A helical protein surface that mixes aromatic and aliphatic side chains with amides, hydroxyls and charges poses a chemical problem: a binder must cover nonpolar groups without stranding the polar ones that it cuts off from water. The surface here belongs to YlbF, a YheA/YmcA/DUF963 family protein from Thermoactinomycetaceae, and the binder is a nanobody. All structures and binding effects described here are computed, and none is measured.

Target sequence: MNPYDKAHELARALTDSEELTALLEAKRLVEQDPNDKLLMESFRQKQMEMSTYQMQGTEPSKELTEEWTKLVTEVSGKPNLAQYLEAEGRVGQLMQDINRILAAPFEELNDSDQG

Starting nanobody: QVQLVESGGGLVQAGGSLRLSCAVSGRIFSGSQFGWFRQAPGKEREFVATITWRYGIALYADSVKGRFTISRDTAKNMVFLQMNSLKIEDTALYYCAVRQTYSLVLKEDEKEYDYWGQGTQVTVSS

Predicted starting complex, target first:
Amino acid sequence: MNPYDKAHELARALTDSEELTALLEAKRLVEQDPNDKLLMESFRQKQMEMSTYQMQGTEPSKELTEEWTKLVTEVSGKPNLAQYLEAEGRVGQLMQDINRILAAPFEELNDSDQG
Amino acid sequence: QVQLVESGGGLVQAGGSLRLSCAVSGRIFSGSQFGWFRQAPGKEREFVATITWRYGIALYADSVKGRFTISRDTAKNMVFLQMNSLKIEDTALYYCAVRQTYSLVLKEDEKEYDYWGQGTQVTVSS
Repeated sequence: MNPYDKAHELARALTDSEELTALLEAKRLVEQDPNDKLLMESFRQKQMEMSTYQMQGTEPSKELTEEWTKLVTEVSGKPNLAQYLEAEGRVGQLMQDINRILAAPFEELNDSDQG
Repeated sequence: QVQLVESGGGLVQAGGSLRLSCAVSGRIFSGSQFGWFRQAPGKEREFVATITWRYGIALYADSVKGRFTISRDTAKNMVFLQMNSLKIEDTALYYCAVRQTYSLVLKEDEKEYDYWGQGTQVTVSS
């Protein structure tokens, strides 16, 4: 049994999945509206900024937190943007599930005594 | 199919600090929201804080803003509530709860949350 062949089979299954298909369609709809596209780009940039604080284990400023909350609220009120982010969440869930499956053979290397 | 187990409660003097933990087991949706609620004797359960699993966006009840910090560790499947400057009125049974959604809108209403822990007691003394 060749892991590379099975990885290619997985990639094909992902390409055909309902989750990825829905995400690609939602992305297309967002990109056809210049205002939605710009708002999504702003959301992504702020999202990246916020993730830096999580990686460092530090708290963002009150002002930054308020800006982020306002942006998320605005995005959630735009049907195409909300749909896109919900579809992205579903793909994220699918990938989390797949990663858990892929990680299982390696759990005994370091973290086995946590179970 | 999600289990939530709170820990870290206890007795603490007013002005002190306490950190609650919520261990999450089972299938965690990337779009989930995790919340802390509390119930003091003779009172309705009230919202304390919530955080989105994926984006880390947090919302706090006015009564705890600036004193409490919610956080999560997606690698360890943990949610935390750091409670500083504790007051006697913070005495309550604290519950961890999860809302499985892909919506970006944060919800404070306990009816929106799907699974609940058993709670951990926090008692603040003078």

Residues are numbered sequentially along each chain, not by an antibody scheme. Every replacement is in one of the nanobody's three binding loops, CDR1 to CDR3, and each variant is built on and compared with the best design so far. At first that is the starting nanobody, which the model cannot place reliably on the target.

## Variant 1: Y55R

Y55R exchanges a CDR2 aromatic ring, with no established contacts, for a long cationic side chain. Predicted affinity falls. The binding position remains uncertain, so no contact explains the loss.

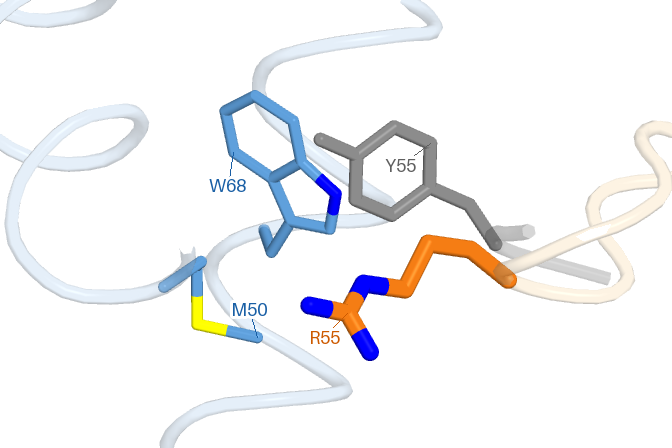
Y55R near target M50 and W68, with the designs superimposed and, as in all close-ups, the old side chain gray, the new one orange and target residues blue. Only one of the repeated predictions is pictured each time, with dashes for its possible hydrogen bonds; the text counts only contacts that most of the models share.

## Variant 2: F29P

F29P puts proline in CDR1, where the phenylalanine has no known partner. Predicted affinity is essentially unchanged. The nanobody still lacks a defined placement, and the starting design is retained.

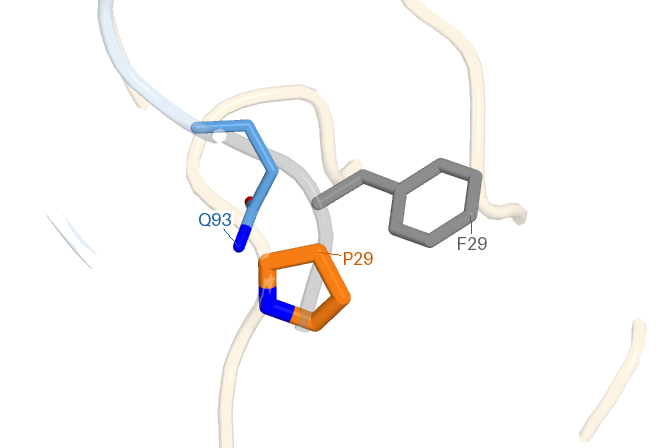
F29P shown with target Q93.

## Variant 3: S103T

S103T adds a methyl group to a CDR3 serine whose contacts are unknown. By the model, the variant is about as likely to bind as before, and it is not kept. The hydroxyl is conserved, but no dependable interface emerges.

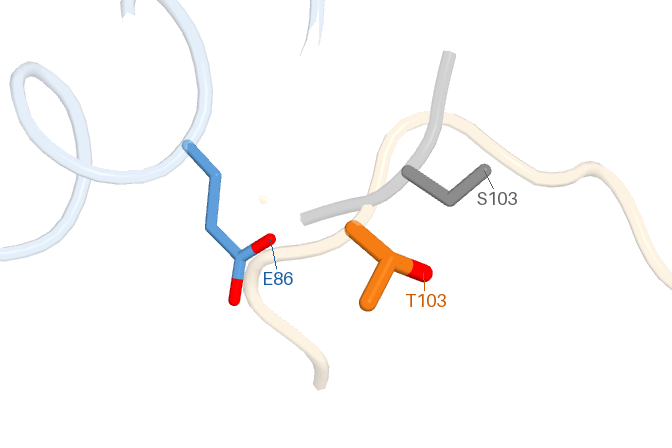
S103T shown with target E86.

## Variant 4: I28P

I28P replaces a branched CDR1 side chain that has no assigned contacts. The model rates binding as less likely. Proline may restrict the loop unfavorably here, although there is no reliable complex in which to check this.

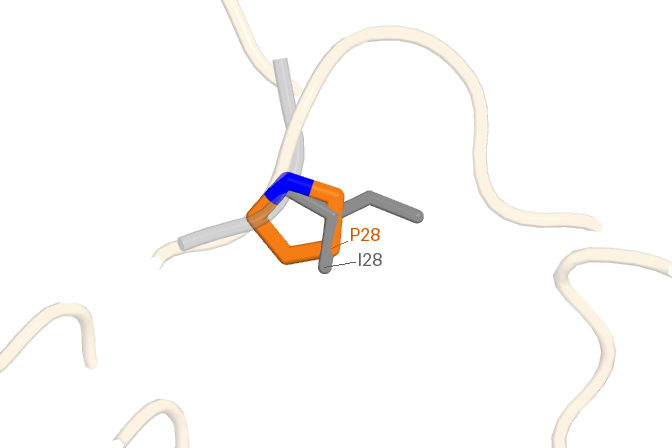
I28P in superimposed designs, with no target residue close enough to draw.

## Variant 5: Y55H

Y55H gives CDR2 a smaller, more polar ring in place of the unplaced tyrosine. Predicted affinity drops. The interface stays undefined, but aromatic character alone appears insufficient at this position.

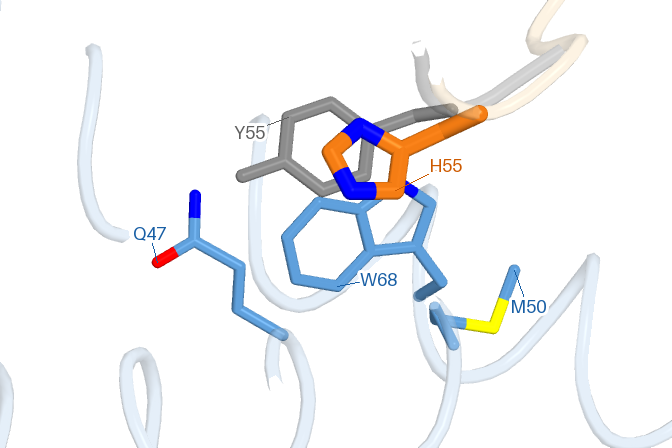
Y55H in superimposed designs, with target Q47, M50 and W68.

## Variant 6: R54N+T101G+Y102D

R54N+T101G+Y102D removes a positive charge from CDR2 and adds flexibility and a negative charge to CDR3. None of the old residues has established contacts. The variant is less likely to bind, by the model. Its placement is unresolved, and the three effects cannot be separated.

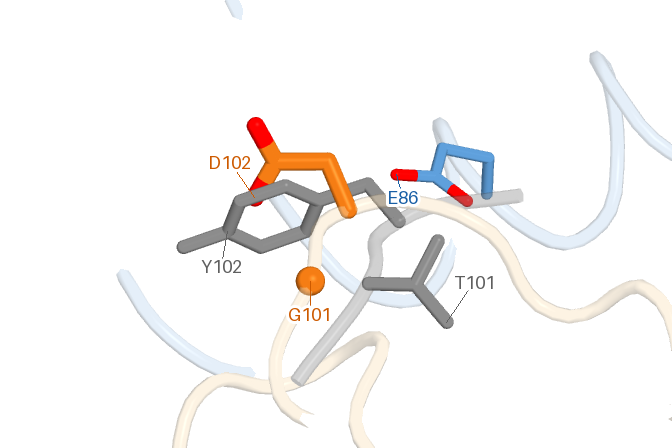
T101G and Y102D in superimposed designs, with target E86.

## Variant 7: R27P+S30Y+I57K

R27P+S30Y+I57K introduces proline and tyrosine into CDR1 and lysine into CDR2, all at positions without known partners. Predicted affinity declines. No trustworthy complex forms to show which replacement is responsible.

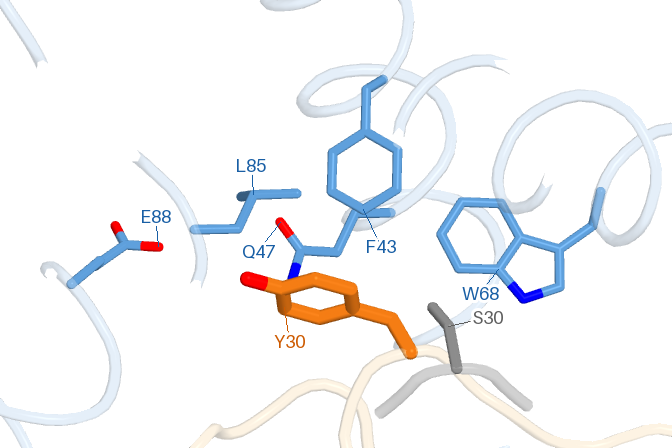
S30Y in superimposed designs, with target F43, Q47, W68, L85 and E88.

## Variant 8: Y55K

Y55K substitutes a flexible amine for the CDR2 tyrosine, whose contacts remain unknown. Predicted affinity falls, again without a settled placement. Arginine, histidine and lysine all fare worse than tyrosine, which suggests that position 55 disfavors charged or strongly polar groups.

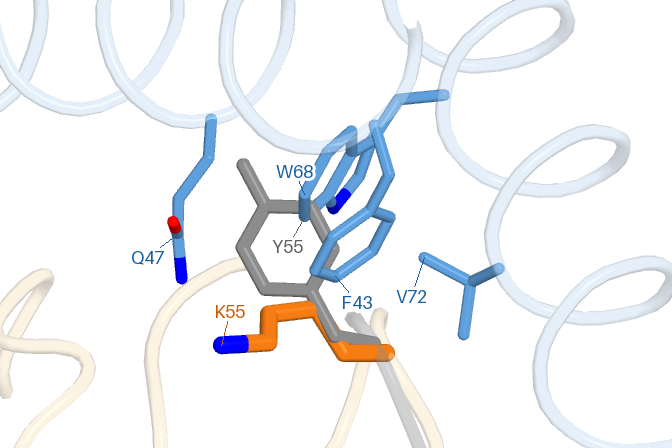
Y55K in superimposed designs, with target F43, Q47, W68 and V72.

## Variant 9: Y102S

Y102S keeps a hydroxyl but removes the ring from a CDR3 residue with no assigned partner. By the model, binding becomes less likely. Lost contact surface is a possible cause, though the complex is too uncertain to confirm it.

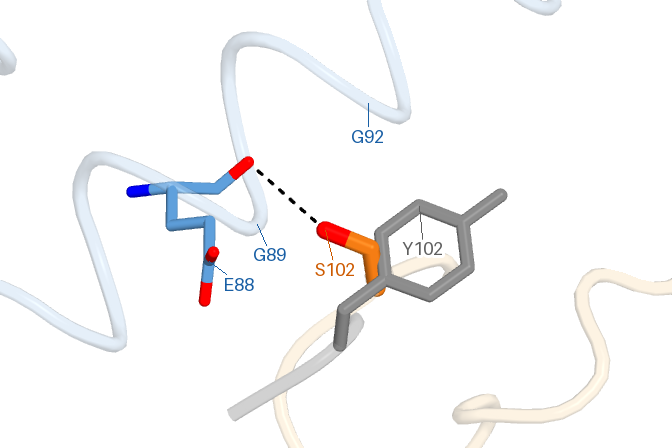
Y102S in superimposed designs, with target E88, G89 and G92.

## Variant 10: Y102R

Y102R replaces the same unplaced tyrosine with a large, charged side chain. Predicted affinity is lower, and the interface remains undefined. Since serine and arginine both lose ground, the ring itself may matter. The starting nanobody is still the best design so far.

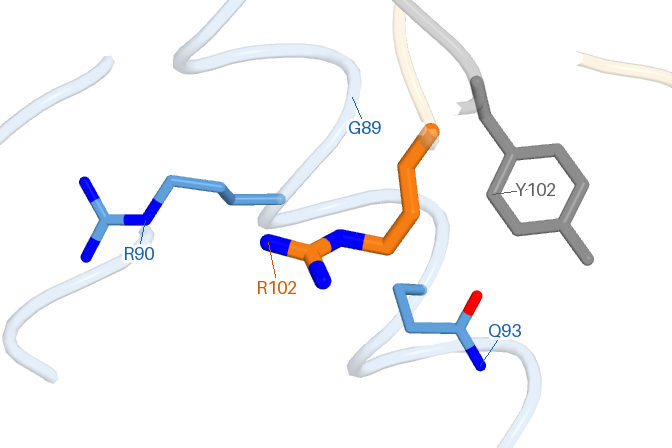
Y102R in superimposed designs, with target G89, R90 and Q93.

## Variant 11: Y55F+L104P+L106I

Y55F+L104P+L106I removes a hydroxyl in CDR2 and exchanges two CDR3 leucines, none of the three having established contacts. Predicted affinity rises sharply, and this becomes the best design so far.

The nanobody now adopts a well-defined position. Its F55 lies against target M50 and W68, and its P104 against target F43 and L85. Its I106 meets target V72 and makes a backbone hydrogen bond to target S76. All three new side chains thus cover nonpolar surface. Proline and the β-branched isoleucine may also hold CDR3 in a suitable shape, but the gain can be credited only to the set.

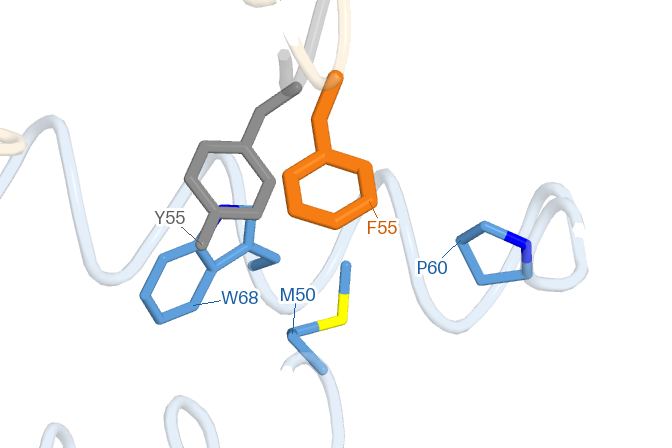
Y55F in superimposed designs, with target M50, P60 and W68.

## Variant 12: F55L+I57L+Y102W

F55L+I57L+Y102W alters three interface residues. In CDR2, F55 touches target M50 and W68, and I57 touches target W68, T69 and V72. In CDR3, Y102 rests on target Q93 and Q96. The variant is far less likely to bind, by the model, and is discarded.

The defined placement disappears. All three replacements are largely hydrophobic, so side-chain shape probably matters as well as polarity, although the individual costs are not resolved.

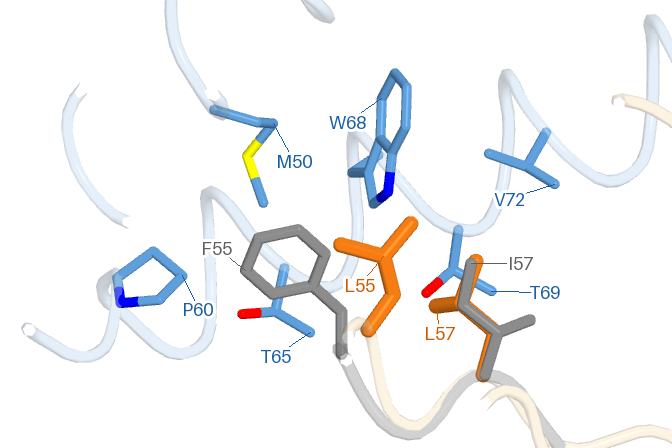
F55L and I57L in superimposed designs, with target M50, W68, T69 and V72.

## Variant 13: F55L

F55L alone removes the CDR2 ring that contacts target M50 and W68. Predicted affinity falls, and phenylalanine is retained.

L55 still touches target W68 but no longer M50, and the nanobody's I57 loses its contact with target V72. Leucine appears too small to span both partners. The milder loss than in variant 12 suggests that I57L, Y102W or both added to the cost there.

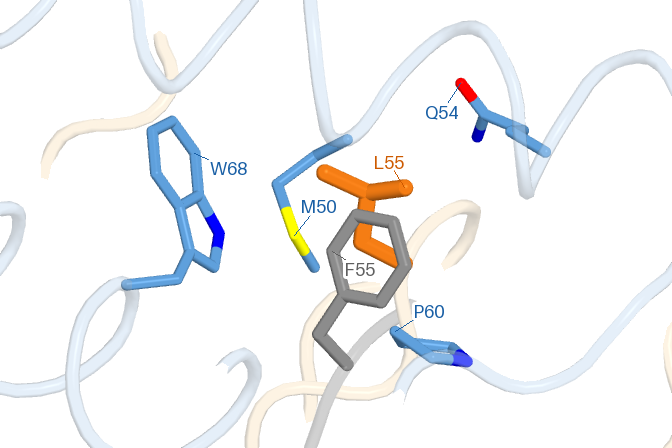
F55L shown with target M50, Q54, P60 and W68.

## Variant 14: K107R

K107R replaces a CDR3 lysine that rests against target E86. Predicted affinity rises, and the replacement is carried forward.

R107 forms a salt bridge with target E86 and a hydrogen bond to the backbone of target S76. Its guanidinium group has several donors and can serve both partners at once. This probably outweighs the accompanying loss of a hydrogen bond between the nanobody's S103 and target E86.

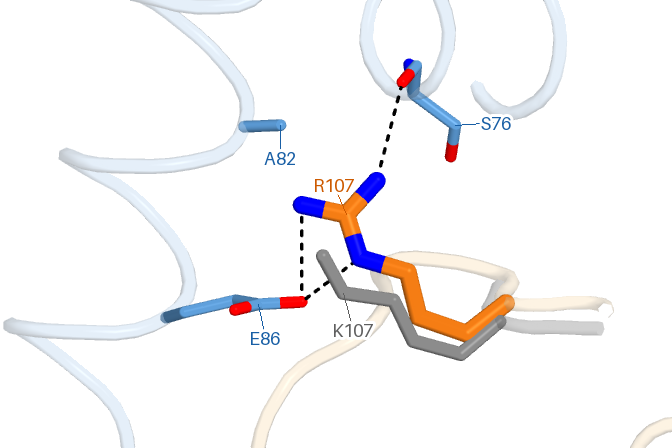
K107R shown with target S76, A82 and E86.

## Variant 15: I57T

I57T changes the CDR2 residue that lies against target W68, T69 and V72. By the model, the variant is more likely to bind, and it becomes the best design so far.

T57 gives up target V72, keeps W68 and T69, and adds a hydrogen bond to W68. Nearby, the nanobody's R54 gains a hydrogen bond to target S51, which F55 now also touches. Threonine keeps the β-branching of isoleucine while offering a hydroxyl, and its smaller size may let the loop sit closer.

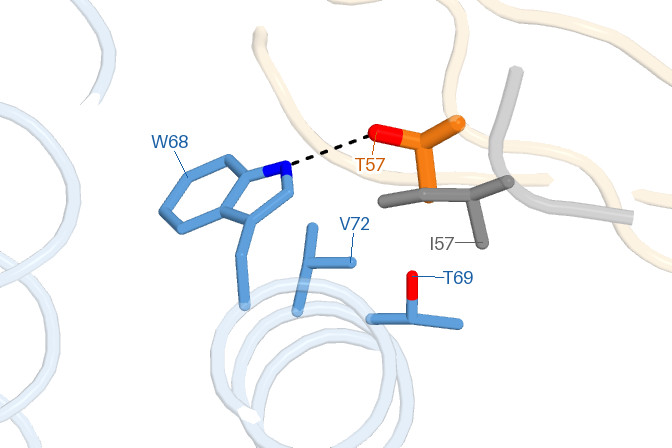
I57T shown with target W68, T69 and V72.

## Variant 16: S103A

S103A removes the hydroxyl from a CDR3 serine that touches target E86. Predicted affinity falls steeply, and serine is kept.

A103 contacts target L85 as well as E86, so the contacts do not explain the loss. The serine's hydrogen bond to E86 was already lost with K107R. The hydroxyl may instead support the loop's shape, a reading compatible with the neutral S103T result, although that comes from the starting design.

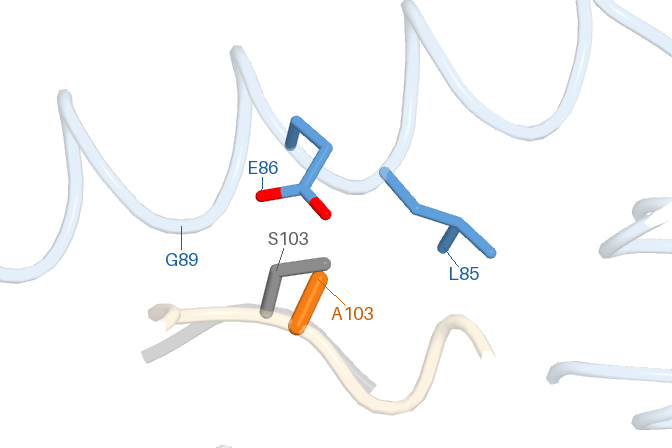
S103A shown with target L85, E86 and G89.

## Variant 17: F55Y+Y102S+I106L

F55Y+Y102S+I106L restores two starting residues and shortens a third. Beforehand, F55 touches target M50, S51, Q54 and W68, and Y102 covers target G89, Q93 and Q96. I106 meets target V72 and bonds through its backbone to target S76. The model rates this variant as much less likely to bind, and it is not kept.

Y55 retains the ring's contacts and adds a hydrogen bond to target Q54, but the nanobody's R54 loses its bonds to target S51 and Q54. S102 still touches target G89 and hydrogen-bonds to Q93, but no longer packs against Q93 or Q96. L106 keeps the same partners as isoleucine. The new hydrogen bonds apparently do not repay the lost interactions, though no single replacement can be blamed.

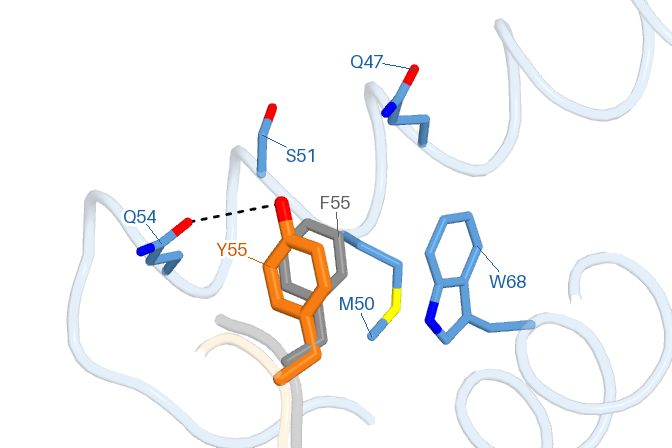
F55Y shown with target Q47, M50, S51, Q54 and W68.

## The resulting design

The best design overall is variant 15, which carries Y55F+I57T+L104P+L106I+K107R. It has a confidently modelled interface and far higher predicted affinity than the starting nanobody.

Final sequence: QVQLVESGGGLVQAGGSLRLSCAVSGRIFSGSQFGWFRQAPGKEREFVATITWRFGTALYADSVKGRFTISRDTAKNMVFLQMNSLKIEDTALYYCAVRQTYSPVIREDEKEYDYWGQGTQVTVSS

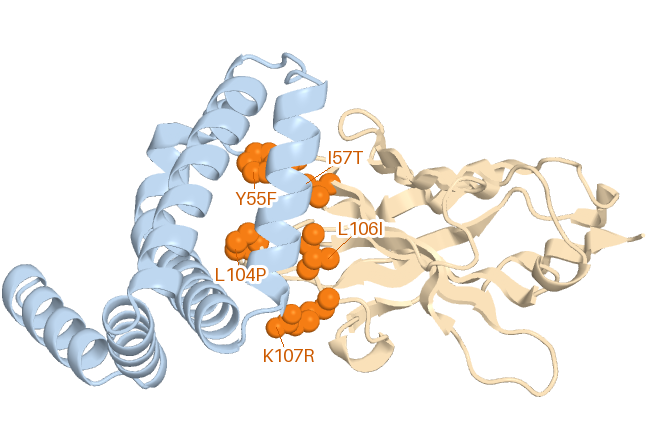
The final complex, with the target pale blue, the nanobody pale orange and the side chains that differ from the start as orange spheres.

## What the predictions favor

In CDR2, the predictions favor a nonpolar aromatic ring, F55, against target M50 and W68. Beside it they favor the small, hydroxyl-bearing T57, which bonds to target W68. The nanobody's R54 adds hydrogen bonds to target S51 and Q54.

In CDR3, the favored design covers target F43, V72, A82 and L85 with the compact nonpolar run of P104, V105 and I106, although these are not tested singly. Target E86 is met by two arginines, R99 and R107, and by S103, whose hydroxyl appears important. R107 and the backbone of I106 both bond to target S76, while the ring of Y102 lies across target G89, Q93 and Q96.

The predictions argue against leucine at binder position 55 and alanine at 103. With less certainty, because the evidence comes from designs without a defined placement, they also disfavor basic residues at 55, serine or arginine at 102 and proline at 28. The nanobody's R27 remains close to target R100, a possible repulsion that no variant tests in isolation.